Engineer: The target is a CHAD domain-containing protein from Chthonomonas.

Target sequence: MTDNQTHRPRDACTFAAQALAHRLSRMLSYFDGVLNGKDPEAVHQMRVWSRRARVVFELFANCFDEKDFKELSKELRRITRALREARDLDVMLERLQREQESLPTSQRAGIQQLCEQLTQRRAQKQREVAATLTRFEAQRVKERFEKLLAPYGATLKLRTSQKIPKNGHGKGKPTPP

Starting binder: MEIKRRTRLFTRRKGGRIFLLYEERFEDNSPLLRLVVRDDDGEREVFSFYIDDPDADEILDEHIDEIE

Predicted structure:
Amino acid sequence: MTDNQTHRPRDACTFAAQALAHRLSRMLSYFDGVLNGKDPEAVHQMRVWSRRARVVFELFANCFDEKDFKELSKELRRITRALREARDLDVMLERLQREQESLPTSQRAGIQQLCEQLTQRRAQKQREVAATLTRFEAQRVKERFEKLLAPYGATLKLRTSQKIPKNGHGKGKPTPP
Amino acid sequence: MEIKRRTRLFTRRKGGRIFLLYEERFEDNSPLLRLVVRDDDGEREVFSFYIDDPDADEILDEHIDEIE
Repeated sequence: MTDNQTHRPRDACTFAAQALAHRLSRMLSYFDGVLNGKDPEAVHQMRVWSRRARVVFELFANCFDEKDFKELSKELRRITRALREARDLDVMLERLQREQESLPTSQRAGIQQLCEQLTQRRAQKQREVAATLTRFEAQRVKERFEKLLAPYGATLKLRTSQKIPKNGHGKGKPTPP
Repeated sequence: MEIKRRTRLFTRRKGGRIFLLYEERFEDNSPLLRLVVRDDDGEREVFSFYIDDPDADEILDEHIDEIE
């Protein structure tokens, strides 16, 4: 947004496009972490940002072509729904694992069996999540949003493929590879 | 200062409540966005901010659960 300081919004629709672009960019930054299947925090964050993007899109639906809005809001709802089910299982597993640790070892067998069942369900849900994200790419949803936003001068930021540089980082600035 | 123009951008009915988003323009100021909710007990503001407010994104995100 600092690079966008010279483009301050002058009306609600320019603001809306910038607000949507921001939230979509944040959502997309978690894409690879969600596909990994071993990062519940990425699932959580991508769901959060997909919800935020969807609500902003709906609040300002009148700023956008009606057909594009209907099609693209449906794509965001698919993301939110797929991630919600995976997130619910991640939360249940974390809770059960914590409860198991508070029990004497002799009393853990029942919870362990439930955790194994939920882990299998989570793996099945991961395939659905991956299929949803693969469809998102195959349907060129990112590019369709870019086209939708372009008249307002709003852009999606490039997704960083690297999470943590090997060295010399902090809040300042690592040199990207 | 008086509102020079008010435009209603959004209306949603949910659970006996009506959400209304307005763009309000004053003379030469940036537009203000105001979201209100109306129910049987009356009307209250959910948020308002000028569109160039540096906290605009935070204000929006703080109220997502209420709007959704």

Analyst: All structures and binding effects here are predicted rather than measured, and may be mistaken.

Engineer: The first trial swaps binder arginine 12 to phenylalanine, aspartate 57 to glutamate and isoleucine 64 to valine. Can it out-bind the parent sequence?

Analyst: No, it ties in prediction. Phe12 trades a salt bridge with target Glu58 for packing against target Leu59. In the binder's helix, the longer Glu57 reaches target Phe15, Ala19 and His22, while Val64 adds target Arg51. Gains and losses may cancel.

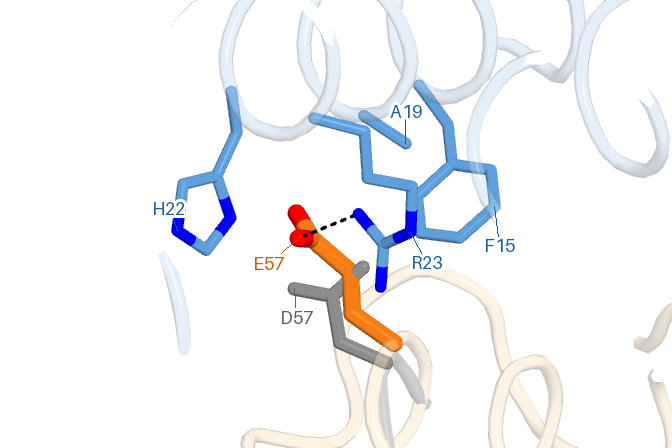
Aspartate 57 to glutamate beside target Phe15, Ala19, His22 and Arg23, with the old side chain gray, the new orange and the target blue. In every panel, a dashed line is a polar contact in that particular model; the description keeps to bonds found in a majority of the models.

Engineer: Would phenylalanine 49 to valine, aspartate 57 to glutamate, aspartate 61 to glycine and isoleucine 67 to leucine leave binding unaffected?

Analyst: No, predicted binding drops sharply. Val49 loses target Phe15, Leu67 loses target Val55 and Leu59, and Gly61 cannot form salt bridges with target Arg23 and Arg52.

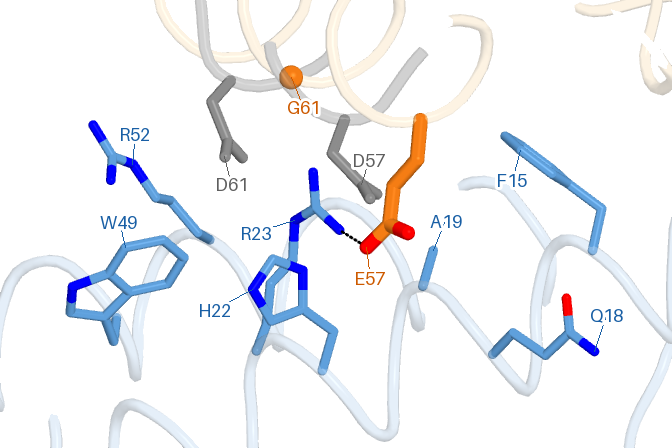
Aspartate 57 to glutamate and aspartate 61 to glycine, near target Arg23 and Arg52.

Engineer: Characterise the effect of phenylalanine 10 to histidine, glutamate 23 to threonine, phenylalanine 49 to alanine and leucine 60 to methionine.

Analyst: Unfavourable: modelled binding suffers. Met60 adds target Phe60, but Thr23 loses a hydrogen bond to target Ala12. Ala49, on a binder strand, appears too short to cover target Phe15.

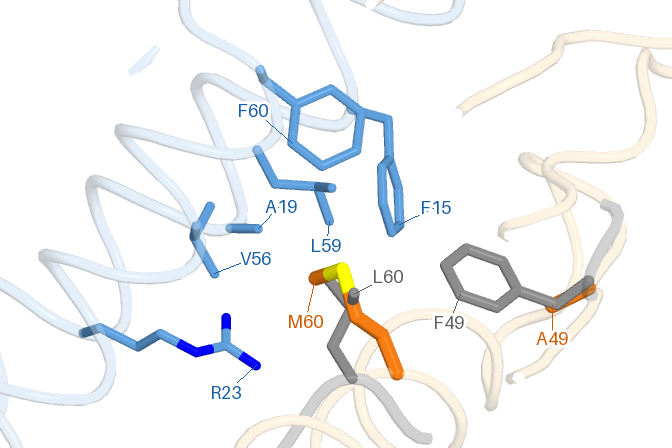
Leucine 60 to methionine and phenylalanine 49 to alanine, near target Phe15 and Phe60.

Engineer: Do leucine 9 to isoleucine, phenylalanine 10 to methionine and aspartate 52 to proline weaken or strengthen binding?

Analyst: They greatly weaken predicted binding. The parent sequence's Leu9 and Phe10, on its first strand, lie against target Glu58, Leu59 and Phe60. The variant has no reliable placement, leaving the cause unclear.

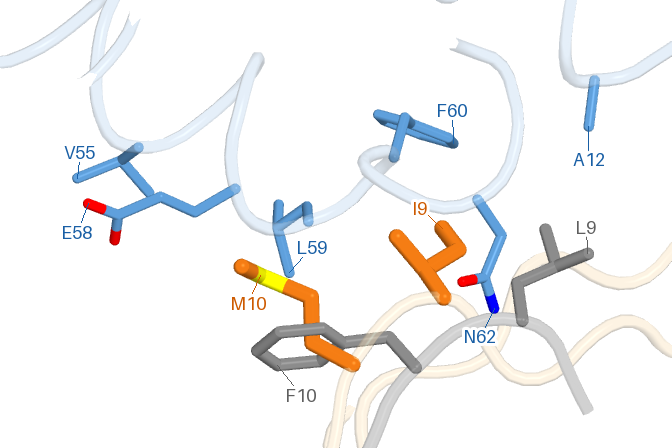
Phenylalanine 10 to methionine and leucine 9 to isoleucine, overlaid on the earlier pose near target Leu59 and Phe60.

Engineer: How does affinity change with leucine 9 to alanine, phenylalanine 10 to serine and isoleucine 51 to valine?

Analyst: Predicted affinity falls steeply. Ser10 hydrogen-bonds to target Leu59's backbone, but Ala9 loses target Phe60, and Val51, in a loop, loses target Pro9 and Asp11. Together they probably remove too much packing.

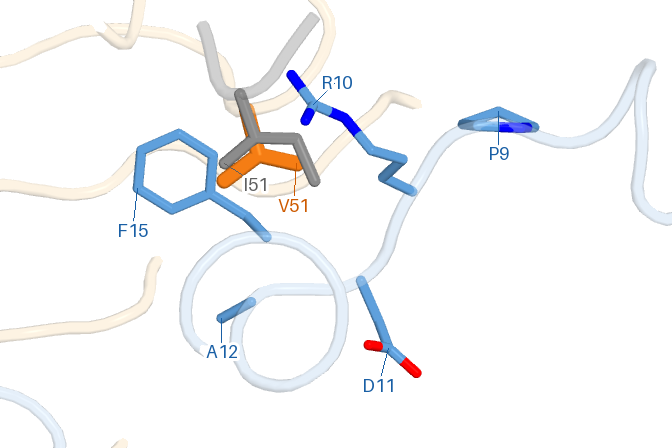
Isoleucine 51 to valine, near target Pro9, Arg10, Asp11 and Phe15.

Engineer: Can arginine 25 to aspartate, alanine 56 to methionine and isoleucine 64 to glutamine beat the parent sequence?

Analyst: No, the prediction falls far short, with no trustworthy pose. Met56 might crowd target Phe15, and Gln64 puts a polar group where isoleucine meets target Val55.

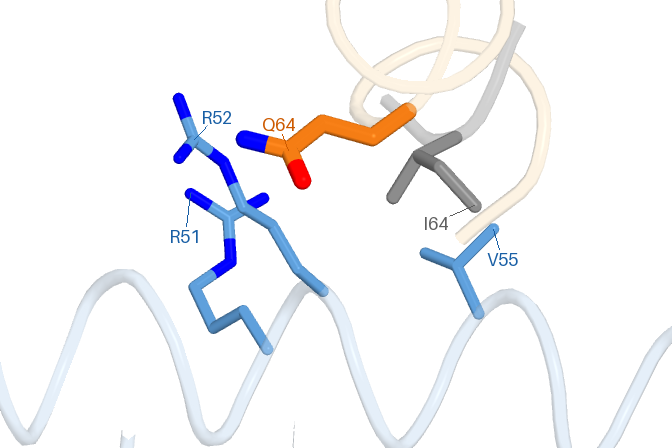
Isoleucine 64 to glutamine, near target Arg51, Arg52 and Val55.

Engineer: Is binding unaffected by leucine 9 to valine, leucine 21 to phenylalanine and aspartate 57 to glutamate?

Analyst: No, it is expected to drop. Phe21 keeps target Leu59 and Phe60, and Glu57 again reaches target His22. But Val9 loses target Phe60 and a backbone hydrogen bond to target Asn62, a plausible cost.

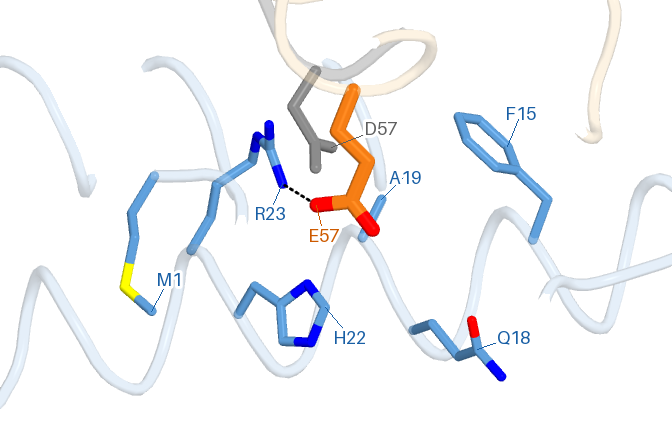
Aspartate 57 to glutamate, near target Phe15, His22 and Arg23.

Engineer: Characterise phenylalanine 10 to histidine, arginine 25 to lysine, leucine 35 to aspartate and isoleucine 51 to leucine.

Analyst: Neutral: computed binding is about the same, though the binder shifts. Lys25 loses the hydrogen bond to target Arg10, and Asp35 makes no lasting contact. His10's hydrogen bonds to target Glu58 and Asn62 may compensate, while Leu51 sits against target Ala12 and Phe15.

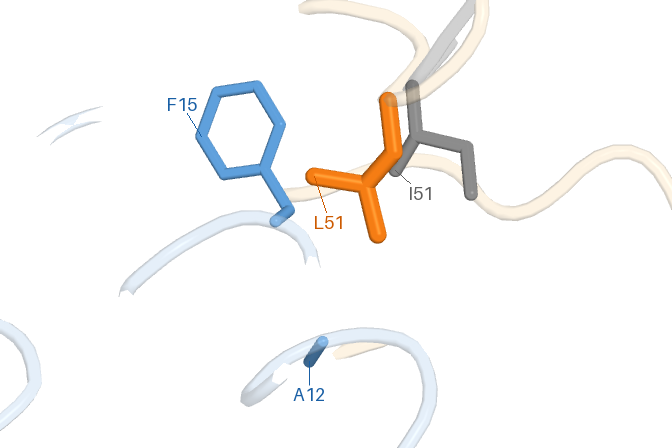
Isoleucine 51 to leucine near target Ala12 and Phe15, with the old binder overlaid on the new pose.

Engineer: Do phenylalanine 10 to methionine, arginine 12 to lysine, leucine 21 to glutamine and aspartate 61 to tyrosine weaken or strengthen binding?

Analyst: They weaken it greatly in prediction. The binder moves, and polar Gln21 leaves the target's hydrophobic Leu59 and Phe60. Tyr61 meets target Trp49 and Arg52 but lacks the charge for aspartate's salt bridges.

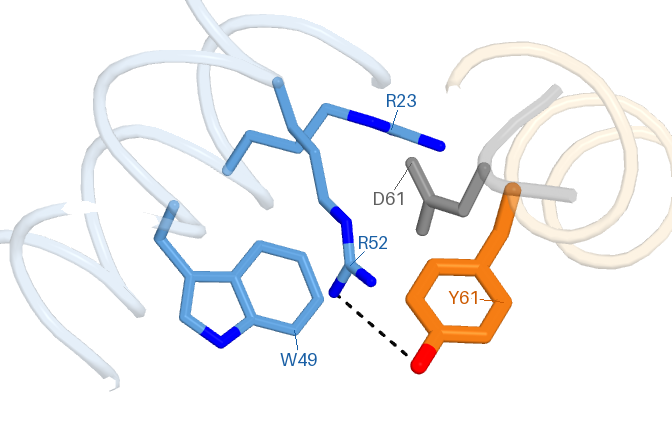
Aspartate 61 to tyrosine, near target Arg23, Trp49 and Arg52.

Engineer: Describe the affinity change from phenylalanine 10 to methionine, arginine 12 to glycine, leucine 21 to proline and leucine 60 to threonine.

Analyst: Predicted affinity plunges, and no dependable pose emerges. Glycine and proline may destabilise the binder's strands, while Thr60 offers less hydrophobic surface where leucine covers target Phe15.

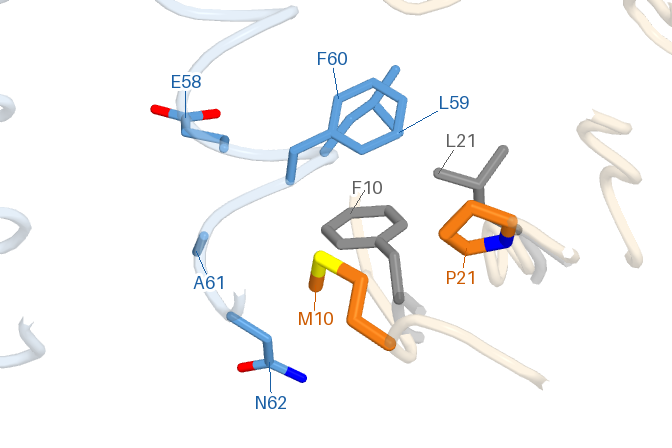
Phenylalanine 10 to methionine and leucine 21 to proline, near target Leu59 and Phe60.

Engineer: Can a variant with arginine 25 to glutamine, isoleucine 51 to tryptophan and aspartate 57 to tyrosine out-bind the parent sequence?

Analyst: No, it is predicted to fall well short. Gln25 loses target Arg10, and Trp51 touches only target Ala12, perhaps being too bulky. Tyr57 packs along the target's helix but forfeits the salt bridge to target Arg23.

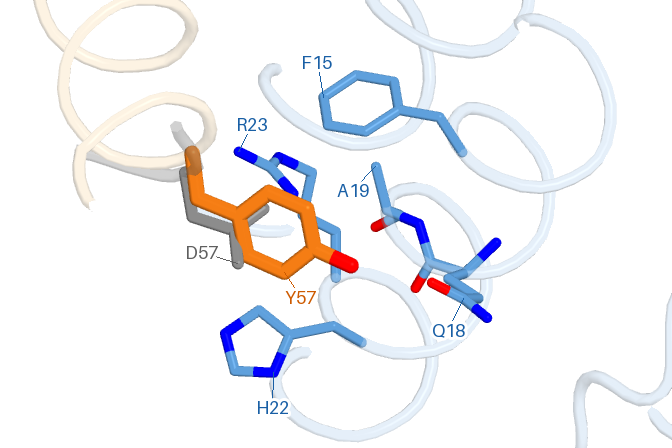
Aspartate 57 to tyrosine, near target Phe15, Ala19, His22 and Arg23.

Engineer: Would phenylalanine 10 to leucine, arginine 25 to lysine, isoleucine 51 to valine and leucine 60 to phenylalanine leave binding unchanged?

Analyst: No, modelled binding drops heavily. Val51 retains only target Phe15, which binder Ala56 and Phe60 no longer touch. The new ring meets target Arg23, Val56 and Leu59 instead, apparently a poor trade.

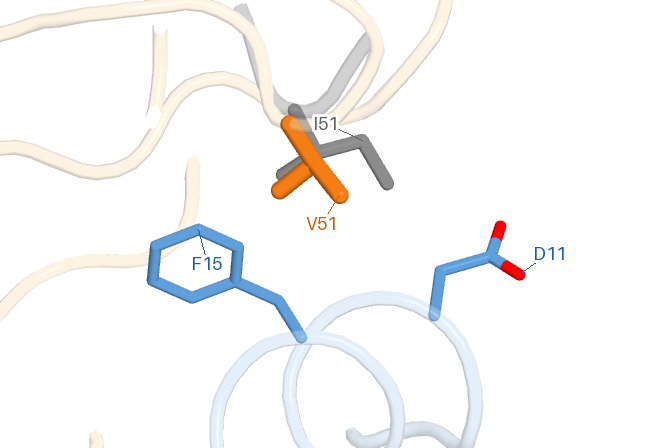
Isoleucine 51 to valine near target Asp11 and Phe15, with the old binder overlaid on the new pose.

Engineer: Characterise phenylalanine 10 to valine, leucine 21 to phenylalanine, phenylalanine 49 to histidine and aspartate 52 to glutamate.

Analyst: Strongly unfavourable in prediction, with no credible pose to explain why. Polar His49 may be a poorer partner than phenylalanine for target Phe15.

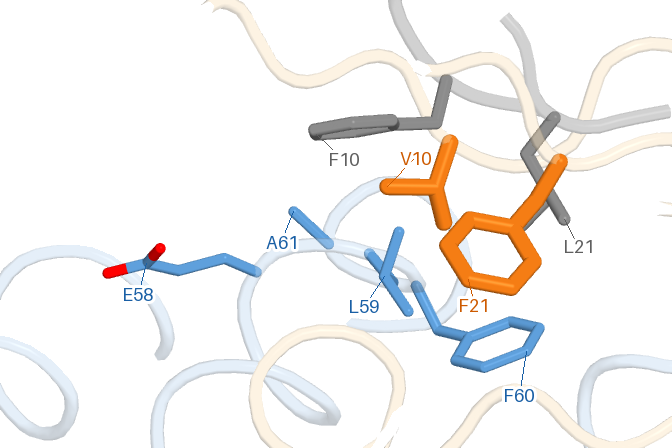
Phenylalanine 10 to valine and leucine 21 to phenylalanine, overlaid on the earlier pose near target Leu59 and Phe60.

Engineer: Do phenylalanine 10 to serine, glutamate 23 to tyrosine, aspartate 57 to glutamate and glutamate 68 to aspartate weaken or strengthen binding?

Analyst: They strengthen predicted binding, so this becomes the parent sequence. In a shifted pose, Tyr23 lies against target Pro9, Asp11 and Ala12, hydrogen-bonding to that aspartate. Ser10 bonds to target Leu59's backbone, Glu57 adds target His22, and Asp68 keeps salt bridges with target Arg51 and Arg54. Ser10 and Glu57 also appear in weaker variants, and no single swap can take the credit.

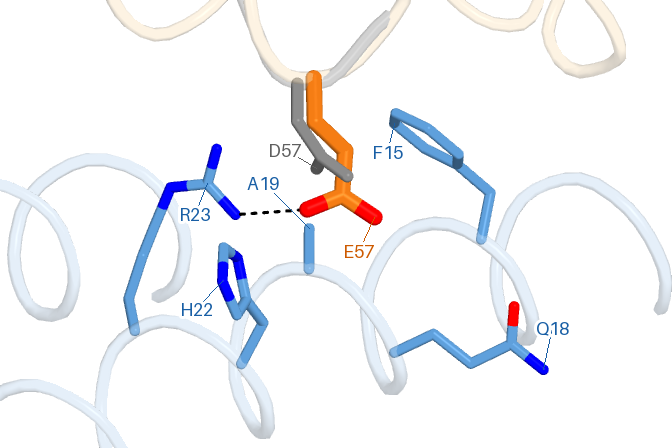
Aspartate 57 to glutamate, near target Phe15, Ala19, His22 and Arg23.

Engineer: How does affinity respond to leucine 9 to phenylalanine, proline 31 to threonine, isoleucine 51 to alanine and aspartate 68 to asparagine?

Analyst: Predicted affinity falls sharply. Phe9 adds target Cys13 and Cys63, and Thr31 bonds to target Asp11. However, Ala51 loses target Phe15 and uncharged Asn68 loses its salt bridges, which probably outweighs those gains.

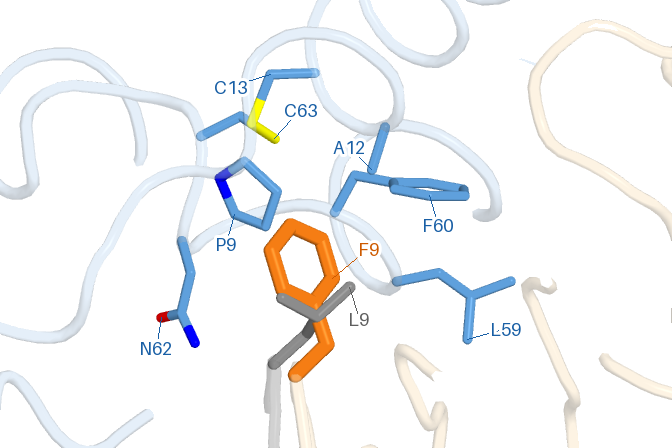
Leucine 9 to phenylalanine, near target Pro9, Cys13, Phe60 and Cys63.

Engineer: Can leucine 32 to alanine, isoleucine 51 to leucine and isoleucine 64 to valine out-bind the parent sequence?

Analyst: Yes, in prediction they can, and all three carry forward. The binder shifts, Ala32 meets Pro174 in the target's tail, and Leu51 adds target Ala12. Val64 keeps isoleucine's partners. The last two swaps each appear in earlier ties, so the combination may matter.

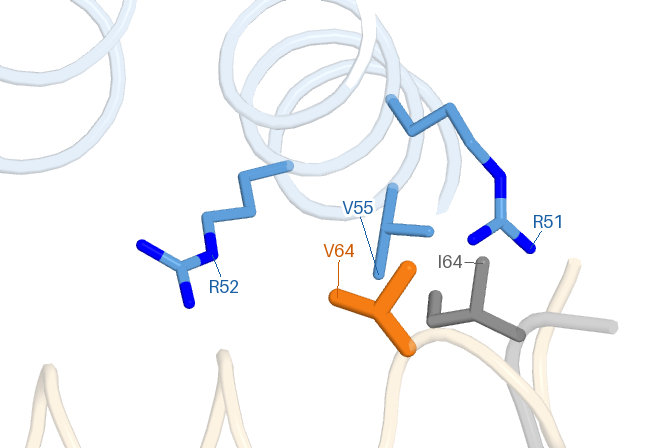
Isoleucine 64 to valine, near target Arg51, Arg52 and Val55.

Engineer: Is binding unaffected by phenylalanine 49 to methionine, proline 54 to leucine and valine 64 to aspartate?

Analyst: No, computed binding drops steeply, and the placement is uncertain. Met49 removes the ring beside target Phe15. Despite nearby arginines, Asp64 may bury a charge against target Val55.

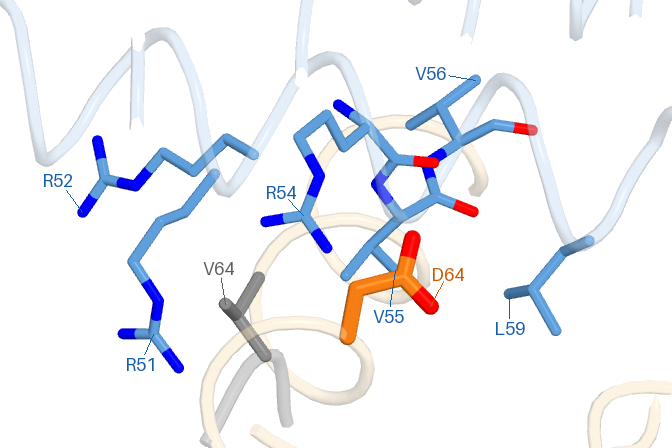
Valine 64 to aspartate, overlaid on the earlier pose near target Arg51, Arg52 and Val55.

Engineer: Characterise arginine 6 to glutamine, arginine 12 to phenylalanine, tyrosine 50 to phenylalanine and aspartate 65 to proline.

Analyst: Neutral: predicted binding holds about steady, so none is kept. Phe12 and Pro65 give up salt bridges to target Glu58 and Arg51. New packing may compensate, with Phe12 against target Leu59 and Phe50 against target Lys171.

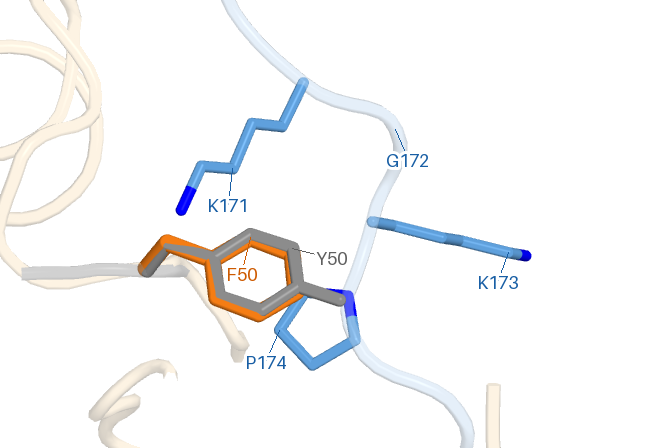
Tyrosine 50 to phenylalanine, near target Lys171 and Pro174.

Engineer: Which design comes out best?

Analyst: The predictions favour the one carrying Ser10, Tyr23, Ala32, Leu51, Glu57, Val64 and Asp68: MEIKRRTRLSTRRKGGRIFLLYYERFEDNSPALRLVVRDDDGEREVFSFYLDDPDAEEILDEHVDEID

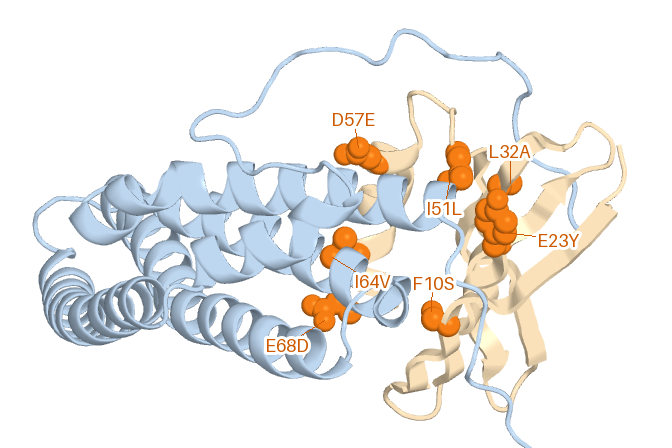
The final complex, with the target pale blue, the binder pale orange and side chains changed from the start as orange spheres.

Engineer: What does this target want from a binder?

Analyst: The predictions favour hydrophobic cover bordered by acidic side chains, though every trial combines swaps, so individual preferences are inferred. Binder Phe49, Leu60, Ala56 and leucine or isoleucine at 51 cover target Phe15. Binder Leu21, Leu33 and Ile67 cover the target's Leu59 and Phe60 patch, while valine or isoleucine at 64 suits target Val55. Acids at binder positions 57, 61 and 68 pair with target Arg23, Arg51, Arg52 and Arg54. Binder Leu9 bonds through its backbone to target Asn62, and Tyr23 fits against target Pro9, Asp11 and Ala12.

Binder positions 10 and 12 seem more tolerant. The predictions argue against replacing binder Leu9, Leu21, Phe49 or Leu60, shrinking or greatly enlarging position 51, making 64 polar, or removing the charge at 57, 61 or 68.